User: The target is a bacterial YdhG-like domain-containing protein.

Target sequence: MAKSTAETVEEYIQELPEFRRETIEKIRELILNNLPDGYEETMNWGMISYEIPLETYPDTYNNQPLNYLGLAAQKKHNALYLMSVYQDEELQDWLEEQFEEANKPMDMGRSCLRFQNINDLPLDAIATIIAKHTPEDFIAAYEETRK

Starting nanobody, numbered sequentially: QVQLQESGGGLVAAGGSLRLSCAASGNIDSINIMGWYRQAPGKERELVASIISDGITNYADSVKGRFTISRDNAKNTVYLAMASLKPEDTAVYYCAAGRLDPIFTFVPKTEDFDYWGQGTQVTVSS

Modelled complex:
Amino acid sequence: MAKSTAETVEEYIQELPEFRRETIEKIRELILNNLPDGYEETMNWGMISYEIPLETYPDTYNNQPLNYLGLAAQKKHNALYLMSVYQDEELQDWLEEQFEEANKPMDMGRSCLRFQNINDLPLDAIATIIAKHTPEDFIAAYEETRK
Amino acid sequence: QVQLQESGGGLVAAGGSLRLSCAASGNIDSINIMGWYRQAPGKERELVASIISDGITNYADSVKGRFTISRDNAKNTVYLAMASLKPEDTAVYYCAAGRLDPIFTFVPKTEDFDYWGQGTQVTVSS
């Protein structure tokens, strides 16, 4: 899949087709309103990325900042990357229940939650996941996977 | 579907070297991570080394500095060069392959590997 070459989040959003922009902007707003202090929004991996800066935690196996969340407009869908869900089976089960309770089908592959518009997502549940882990909590989880 | 074929195992004296190979065939576009796991009798399967298609590698601490993983993308083949072998390295070695979105900066998890080879025995005699 082609990656965006945009250097800023605003540039990325401006490059999107008009019909994609509103949905991406609403999810970005949800992320920014719920994201714990210490994460930085930037462009990385061809998408909007929410990361722990290398200045804060440099000891990563690939010398890249740890990614907590990602938001992308892909060819056939939008993608929301929820690393805490990827790492925590109980949180994944909980999220599945939230989709069921909202009567919304959950389209999640191994790495991302796929959606077309804002109404596909149980936004209160997504906000809860965004707020779940401080940078310190997320670093601890990362260090556990390296053992 | 992807098929993985290991080769290169065998019996070697302590201090010796072996090179394992794993050729991937089938739907190659469905994979971007490859790795080697090993399982000694009575133990759980453990990661030895992994490689992401852009050349990023990870190693278990027990093999760091002695083992080297590499990939020939043209042949869709991954190699494990094993040097300074110890009896503790005795195990069945499994090739594994899967797909991990590049935004993940975590070390690949065992669950990220969808495809597994049959395994090749490495025995290091003391």
């Amino acid at each position: 899949m082609a990656k965006s070459t945009a250097e800023t989040v605003e540039e990325y959003i401006q490059e999107l087709p008009e019909f994609r922009r509103e949905t991406i902007e609403k999810i970005r707003e949800l992320i920014l309103n719920n994201l714990p202090d210490g994460y930085e929004e930037t462009m990385n991996w061809g998408m909007i990325s929410y990361e722990i800066p290398l200045e804060t935690y440099p000891d990563t196996y690939n010398n890249q900042p740890l990614n907590y969340l990602g938001l992308a407009a892909q060819k056939k869908h939008n993608a929301l990357y929820l690393m805490s869900v990827y790492q925590d089976e109980e949180l994944q089960d909980w999220l599945e229940e939230q989709f069921e309770e909202a009567n919304k089908p959950m389209d999640m592959g191994r790495s991302c939650l796929r959606f077309q518009n804002i109404n596909d997502l149980p936004l209160d549940a997504i906000a809860t996941i965004i707020a779940k882990h401080t940078p310190e909590d997320f670093i601890a989880a990362y260090e556990e996977t390296r053992k | 579907q992807v098929q993985l074929q290991e080769s290169g195992g065998g019996l070697v004296a302590a201090g010796g070297s072996l090179r394992l190979s794993c050729a991937a065939s089938g739907n190659i576009d469905s994979i971007n991570i490859m790795g080697w796991y090993r399982q000694a009798p009575g133990k759980e399967r453990e990661l030895v080394a992994s490689i992401i298609s852009d050349g990023i590698t990870n190693y278990a601490d027990s093999v760091k500095g002695r083992f080297t993983i590499s990939r020939d993308n043209a042949k869709n083949t991954v190699y494990l060069a094993m040097a300074s072998l110890k009896p503790e390295d005795t195990a069945v070695y499994y090739c594994a392959a899967g797909r991990l979105d590049p935004i993940f900066t975590f070390v690949p998890k065992t669950e990220d590997f969808d495809y597994w080879g049959q395994g090749t025995q490495v025995t290091v005699s003391s």

Reply: All structures and effects here are computed from models of the binding interface, not measured.

User: What does p.Asp54Asn do in the binder's CDR2?

Reply: Predicted affinity is essentially unchanged, so the parent stays. Neither Asp nor its neutral counterpart Asn makes a lasting contact with the target.

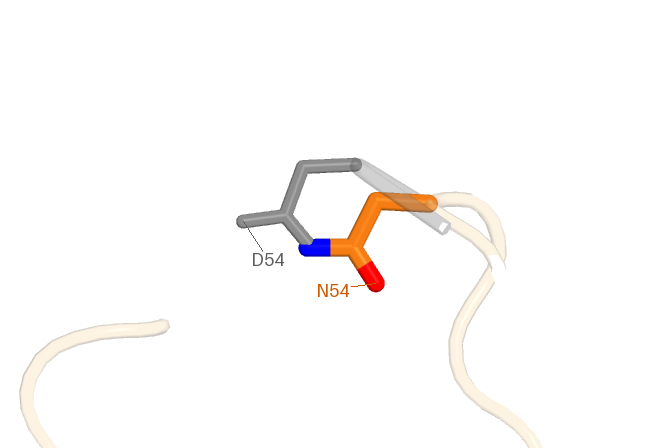
Binder edit p.Asp54Asn, with no target residue near enough to draw; close-ups show old side chains gray, new ones orange and target residues blue. Throughout, dashed lines are the polar contacts of just the one model drawn; some don't hold up in repeat predictions, and the text doesn't count them.

User: And p.Thr57Asp, also in CDR2?

Reply: The modelled interface holds steady, and the edit is not kept. Both residues only graze target Tyr61, so the added charge seems to matter little.

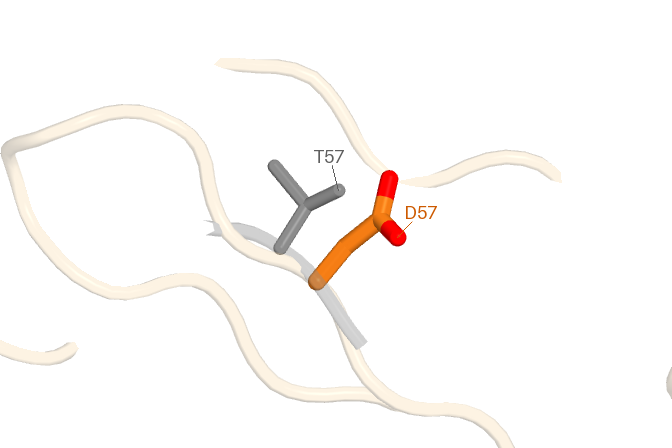
Binder edit p.Thr57Asp, with no target residue in drawing range.

User: What about p.Ile103Phe/p.Phe106Val/p.Asp112Met in CDR3?

Reply: This candidate is predicted to impair binding and is dropped. In the parent, Ile103 lies against target Trp45, Met47, Asn67, Tyr81 and Met83, Phe106 against target Gln87, Phe138, Tyr142 and Thr145, and Asp112 hydrogen-bonds to target Tyr86. The candidate cannot be placed reliably, and no single edit can be blamed.

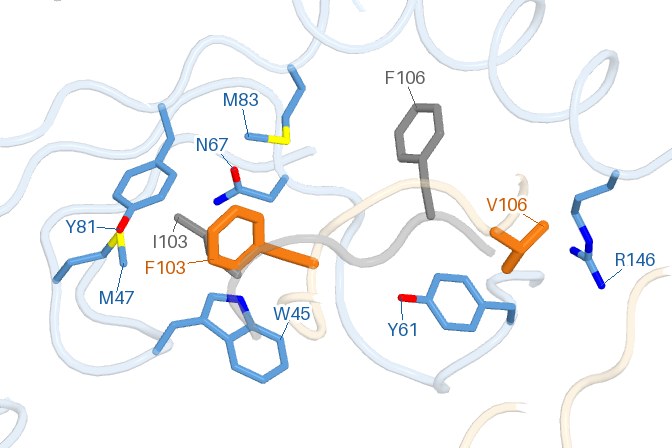
Edits p.Ile103Phe/p.Phe106Val near target Trp45, Met47, Tyr61, Tyr81 and Met83.

User: How does p.Ile56Leu/p.Pro102Trp/p.Thr105Asn fare?

Reply: Predicted affinity rises, and this becomes the parent. In CDR2, residue 56 goes from touching target Tyr61 and Asn62 to just brushing Tyr61. In CDR3, Trp102 keeps proline's contact with target Trp45, adding Tyr81 and a backbone hydrogen bond to Ser111.

Thr105 hydrogen-bonded to the target's Asn67 backbone; Asn105 also bonds to target Asn62 and the Gln64 and Pro65 backbones. Its amide both donates and accepts, which plausibly suits this loop. Meanwhile, binder Phe104 takes over the patch Ile103 occupied. The three edits share the credit.

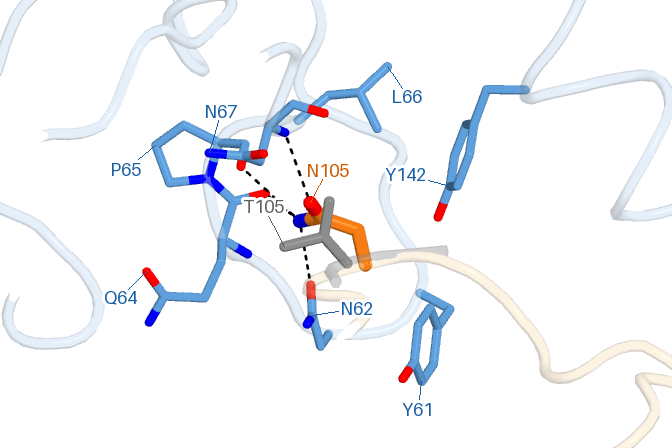
Edit p.Thr105Asn beside target Asn62, Gln64, Pro65, Asn67 and Tyr142.

User: Next, p.Phe106Arg?

Reply: It is predicted to destabilize the complex severely and is discarded. Phe106 sits among target Leu66, Met83, Tyr86, Gln87, Phe138 and Tyr142. Arg yields no trustworthy pose, probably because this largely hydrophobic pocket accommodates a charge poorly.

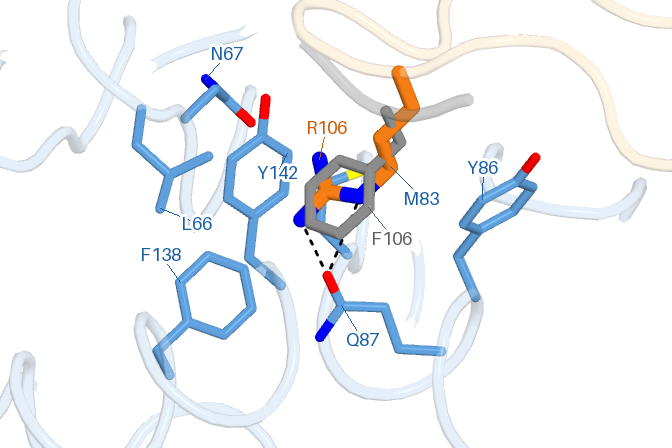
Edit p.Phe106Arg among target Leu66, Met83, Tyr86, Phe138 and Tyr142.

User: What happens with p.Phe104Val?

Reply: The modelled interface deteriorates, so Phe stays. Its ring spans target Trp45, Met47, Asn67, Tyr81 and Met83, whereas Val reaches only Trp45 and loses a backbone hydrogen bond to target Asn62. Val appears too small to cover the patch.

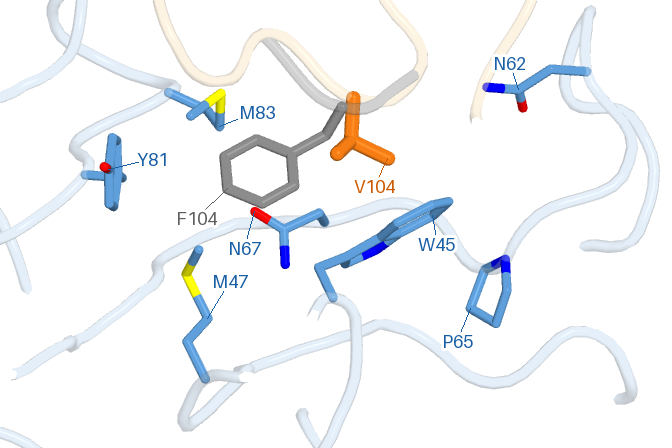
Edit p.Phe104Val facing target Trp45, Met47, Asn67, Tyr81 and Met83.

User: And p.Phe104Tyr?

Reply: Predicted affinity falls sharply, and the parent stands. Tyr adds only a hydroxyl, yet the binder's placement becomes uncertain. The patch that holds Phe may lack room or a hydrogen-bonding partner for that group.

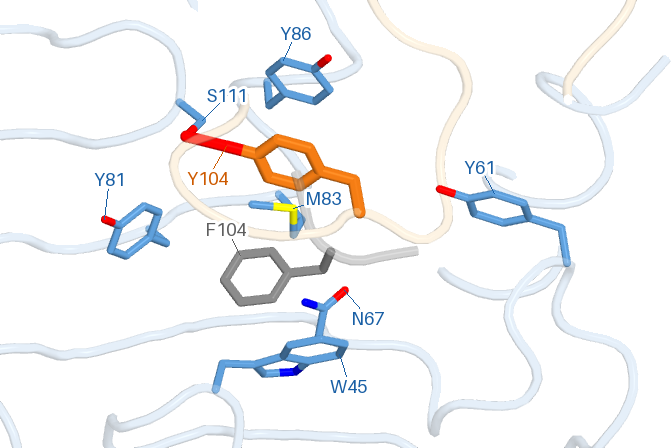
Edit p.Phe104Tyr near target Trp45, Asn67, Tyr81 and Met83.

User: What does p.Asp101Arg do in CDR3?

Reply: It is predicted to impair binding and is not kept. Asp101 hydrogen-bonds to the target backbone from Arg110 to Cys112 and forms a salt bridge with target Arg114. With Arg, the pose shifts and the residue rests on target Gln87 instead. A long cation seems unable to replace the short carboxylate.

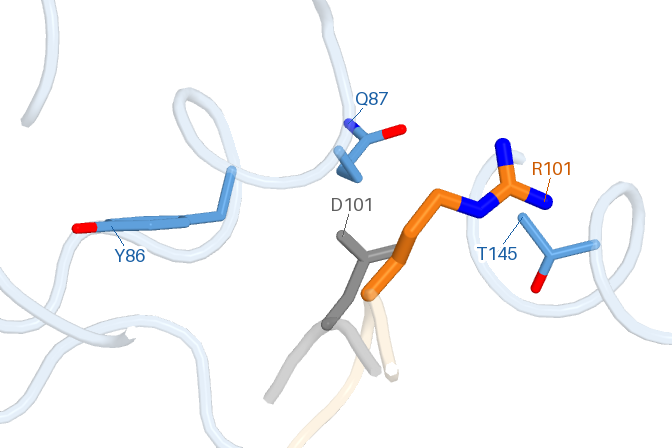
Edit p.Asp101Arg with target Tyr86, Gln87 and Thr145, the old binder overlaid on the new pose.

User: What about p.Ile103Phe alone?

Reply: The modelled interface deteriorates badly, so Ile remains. In this parent, it nestles against target Met83 and Tyr86. No dependable pose emerges with Phe, whose larger ring may crowd that space.

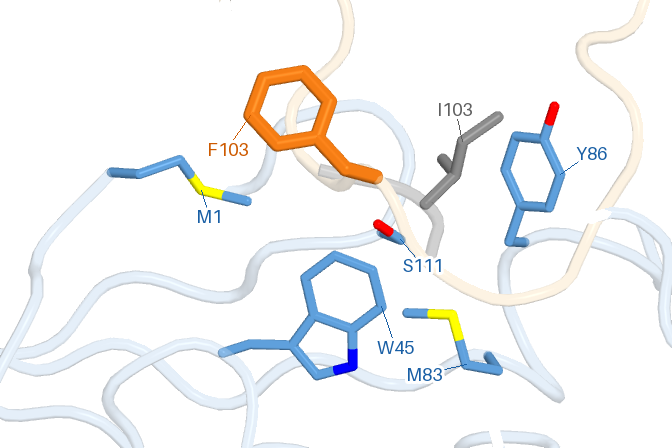
Edit p.Ile103Phe near target Trp45, Met83, Tyr86 and Ser111.

User: How about p.Trp102Lys?

Reply: Predicted affinity falls, and Trp is retained. Its indole lies against target Trp45 and Tyr81, while Lys finds no stable partner and the binder sits differently. Losing the broad aromatic surface is a likely cause.

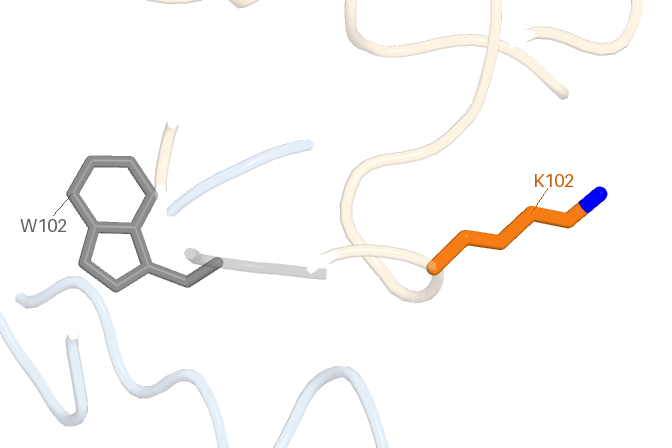
Edit p.Trp102Lys, the old binder overlaid on the new pose, with no target residue in range.

User: And p.Phe104Val/p.Asn105Pro/p.Asp114Tyr, all in CDR3?

Reply: Together they are predicted to destabilize the complex greatly, and none is kept. They remove the Phe104 ring, the Asn105 amide and the charge pairing binder Asp114 with target Arg110. The pose is unreliable. Val104 was already unfavorable alone, but the other edits' shares are unknown.

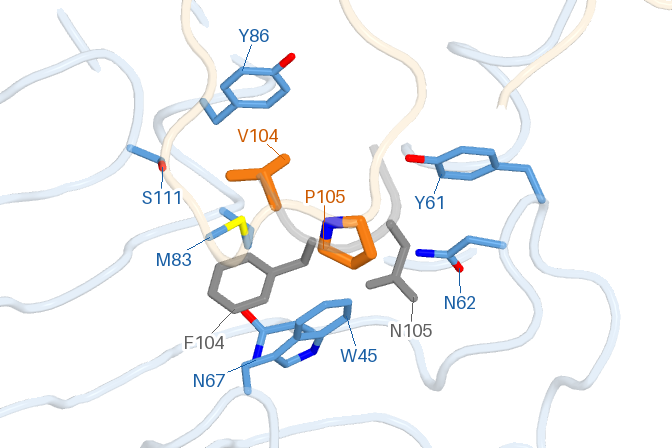
Edits p.Phe104Val/p.Asn105Pro near target Trp45, Tyr61, Asn62, Asn67 and Met83.

User: What comes of p.Ile52Thr/p.Asp54Asn/p.Trp102Pro?

Reply: The modelled interface deteriorates, leaving the parent in place. In CDR2, Thr52 skims target Tyr61 where Ile had no lasting contact, and residue 54 still has none. Pro102 keeps target Trp45 but gives up Tyr81 and the bond to Ser111, and binder Asp101 loses its bond to the target's Arg110 backbone. This fits a useful role for Trp102 without isolating it.

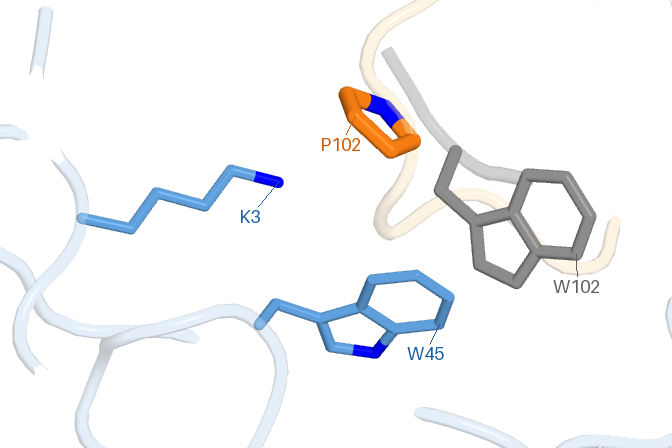
Edit p.Trp102Pro with target Lys3 and Trp45, the old binder overlaid on the new pose.

User: And p.Asp54Asn alone on the current parent?

Reply: Predicted affinity rises markedly, making this the new parent. Residue 54 still has no steady target contact, so the effect looks indirect. Nearby, binder Leu56 now meets target Trp45 and Asn62, and binder Thr57 gains a backbone hydrogen bond to that Asn62. The salt bridge from binder Asp101 to target Arg114 is lost, as is Trp102's contact with target Trp45. The same edit was neutral in the starting design, so its value apparently depends on context.

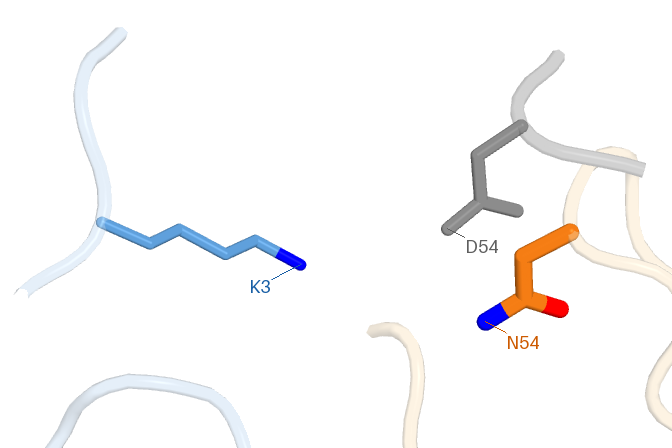
Edit p.Asp54Asn with target Lys3.

User: What does p.Leu100Ile do in CDR3?

Reply: It is predicted to improve binding and is carried forward. Leu only brushed target Tyr86, Ile has no persistent contact, and binder Trp102 loses target Tyr81. The contacts do not explain the gain.

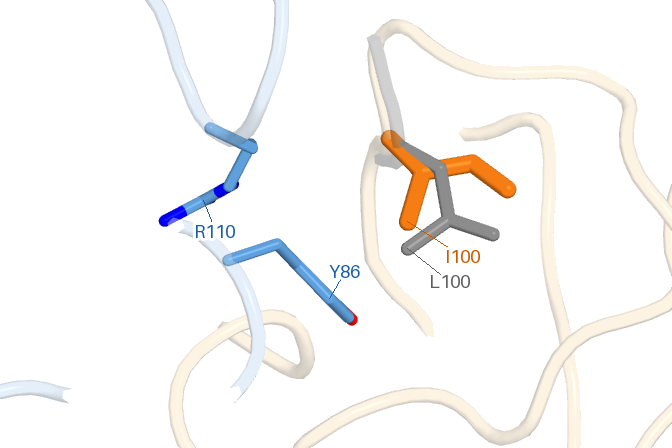
Edit p.Leu100Ile near target Tyr86 and Arg110.

User: How does p.Phe104Leu fare?

Reply: The modelled interface deteriorates steeply, so Phe stays. Leu is hydrophobic too, but gives no credible pose. Taken with Val and Tyr, this suggests that the patch around target Met47 and Tyr81 needs a flat, nonpolar ring.

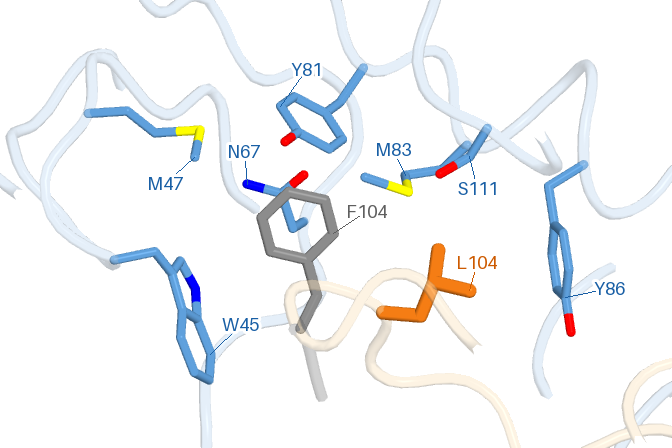
Edit p.Phe104Leu facing target Trp45, Met47, Asn67, Tyr81 and Met83.

User: And p.Leu56Trp?

Reply: This edit is predicted to impair binding heavily and is dropped. Leu56 touches target Trp45 and Asn62; Trp keeps only Asn62. Binder Thr57 also loses its hydrogen bonds to target Asn62, and binder Tyr59 its packing against target Tyr61. The bulky ring may push CDR2 out of position, which new CDR3 contacts apparently cannot offset.

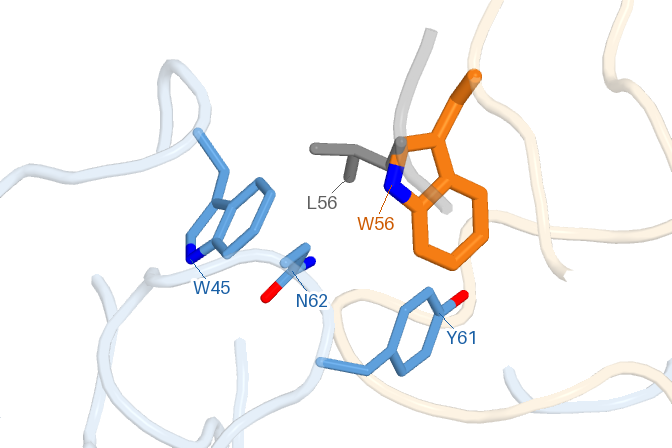
Edit p.Leu56Trp beside target Trp45, Tyr61 and Asn62.

User: What about p.Leu56Ile/p.Asp101Leu/p.Phe104His?

Reply: Predicted affinity falls a long way, and the parent is unchanged. The edits reshape residue 56 beside target Trp45, remove the carboxylate facing the target's Arg110 to Cys112 loop, and make the ring at 104 polar. With the pose uncertain, their effects cannot be separated.

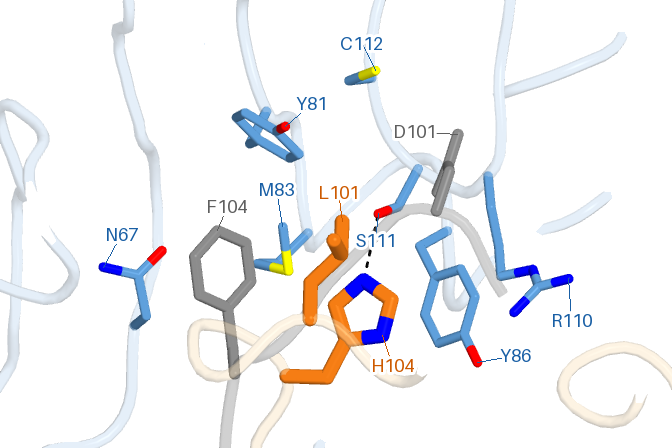
Edits p.Asp101Leu/p.Phe104His near target Tyr81, Met83, Arg110, Ser111 and Cys112.

User: And p.Thr57Asp/p.Asp101Phe/p.Pro108Val?

Reply: This candidate is predicted to destabilize the complex strongly and is set aside. In the parent, Thr57 bonds to target Asn62, Asp101 grips the loop around target Ser111, and Pro108 in CDR3 grazes target Tyr86. No convincing pose remains. Losing Asp101's hydrogen bonds could contribute, though the other edits may too.

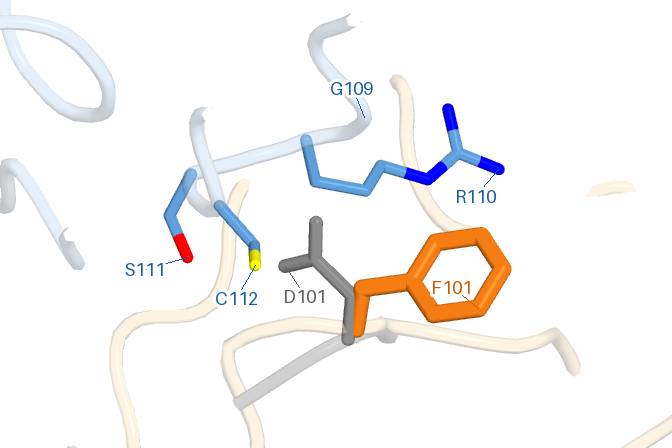
Edit p.Asp101Phe beside target Gly109 to Cys112, the candidate overlaid on the parent's pose.

User: Which design is best overall, and what does this target want?

Reply: The best carries p.Asp54Asn/p.Ile56Leu/p.Leu100Ile/p.Pro102Trp/p.Thr105Asn. It is predicted to bind far better than the starting nanobody, with a confidently modelled interface.

Its sequence: QVQLQESGGGLVAAGGSLRLSCAASGNIDSINIMGWYRQAPGKERELVASIISNGLTNYADSVKGRFTISRDNAKNTVYLAMASLKPEDTAVYYCAAGRIDWIFNFVPKTEDFDYWGQGTQVTVSS

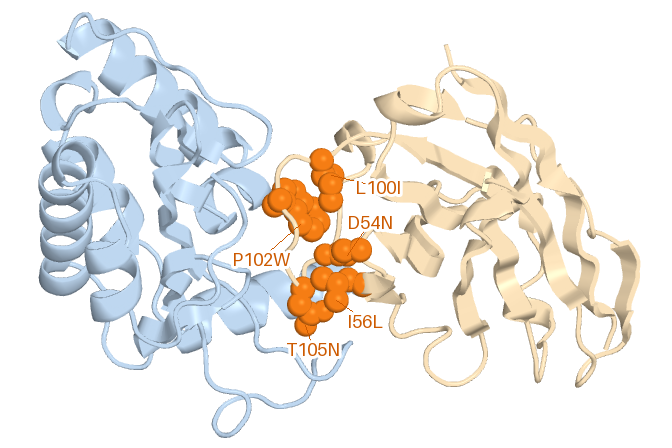
The whole final complex, with the target pale blue, the binder pale orange and side chains that differ from the start as orange spheres.

The predictions favor an aromatic core in CDR3: Phe104 on the target's Trp45, Met47, Tyr81 and Met83 patch, Phe106 in the pocket of target Leu66, Tyr86 and Phe138, and Trp102 against target Met83 and Tyr86, with Ile retained at 103. Around that core, they favor short polar side chains: Asp101 for the target's Arg110 to Cys112 backbone, and Asn105 for the loop around target Asn62. In CDR2, medium-sized Leu56 and hydrogen-bonding Thr57 also meet target Asn62. Asn54 and Ile100 seem to help indirectly.

The models argue against positive charges at binder positions 101, 102 and 106, larger rings at 56 and 103, and every replacement tried for Phe104.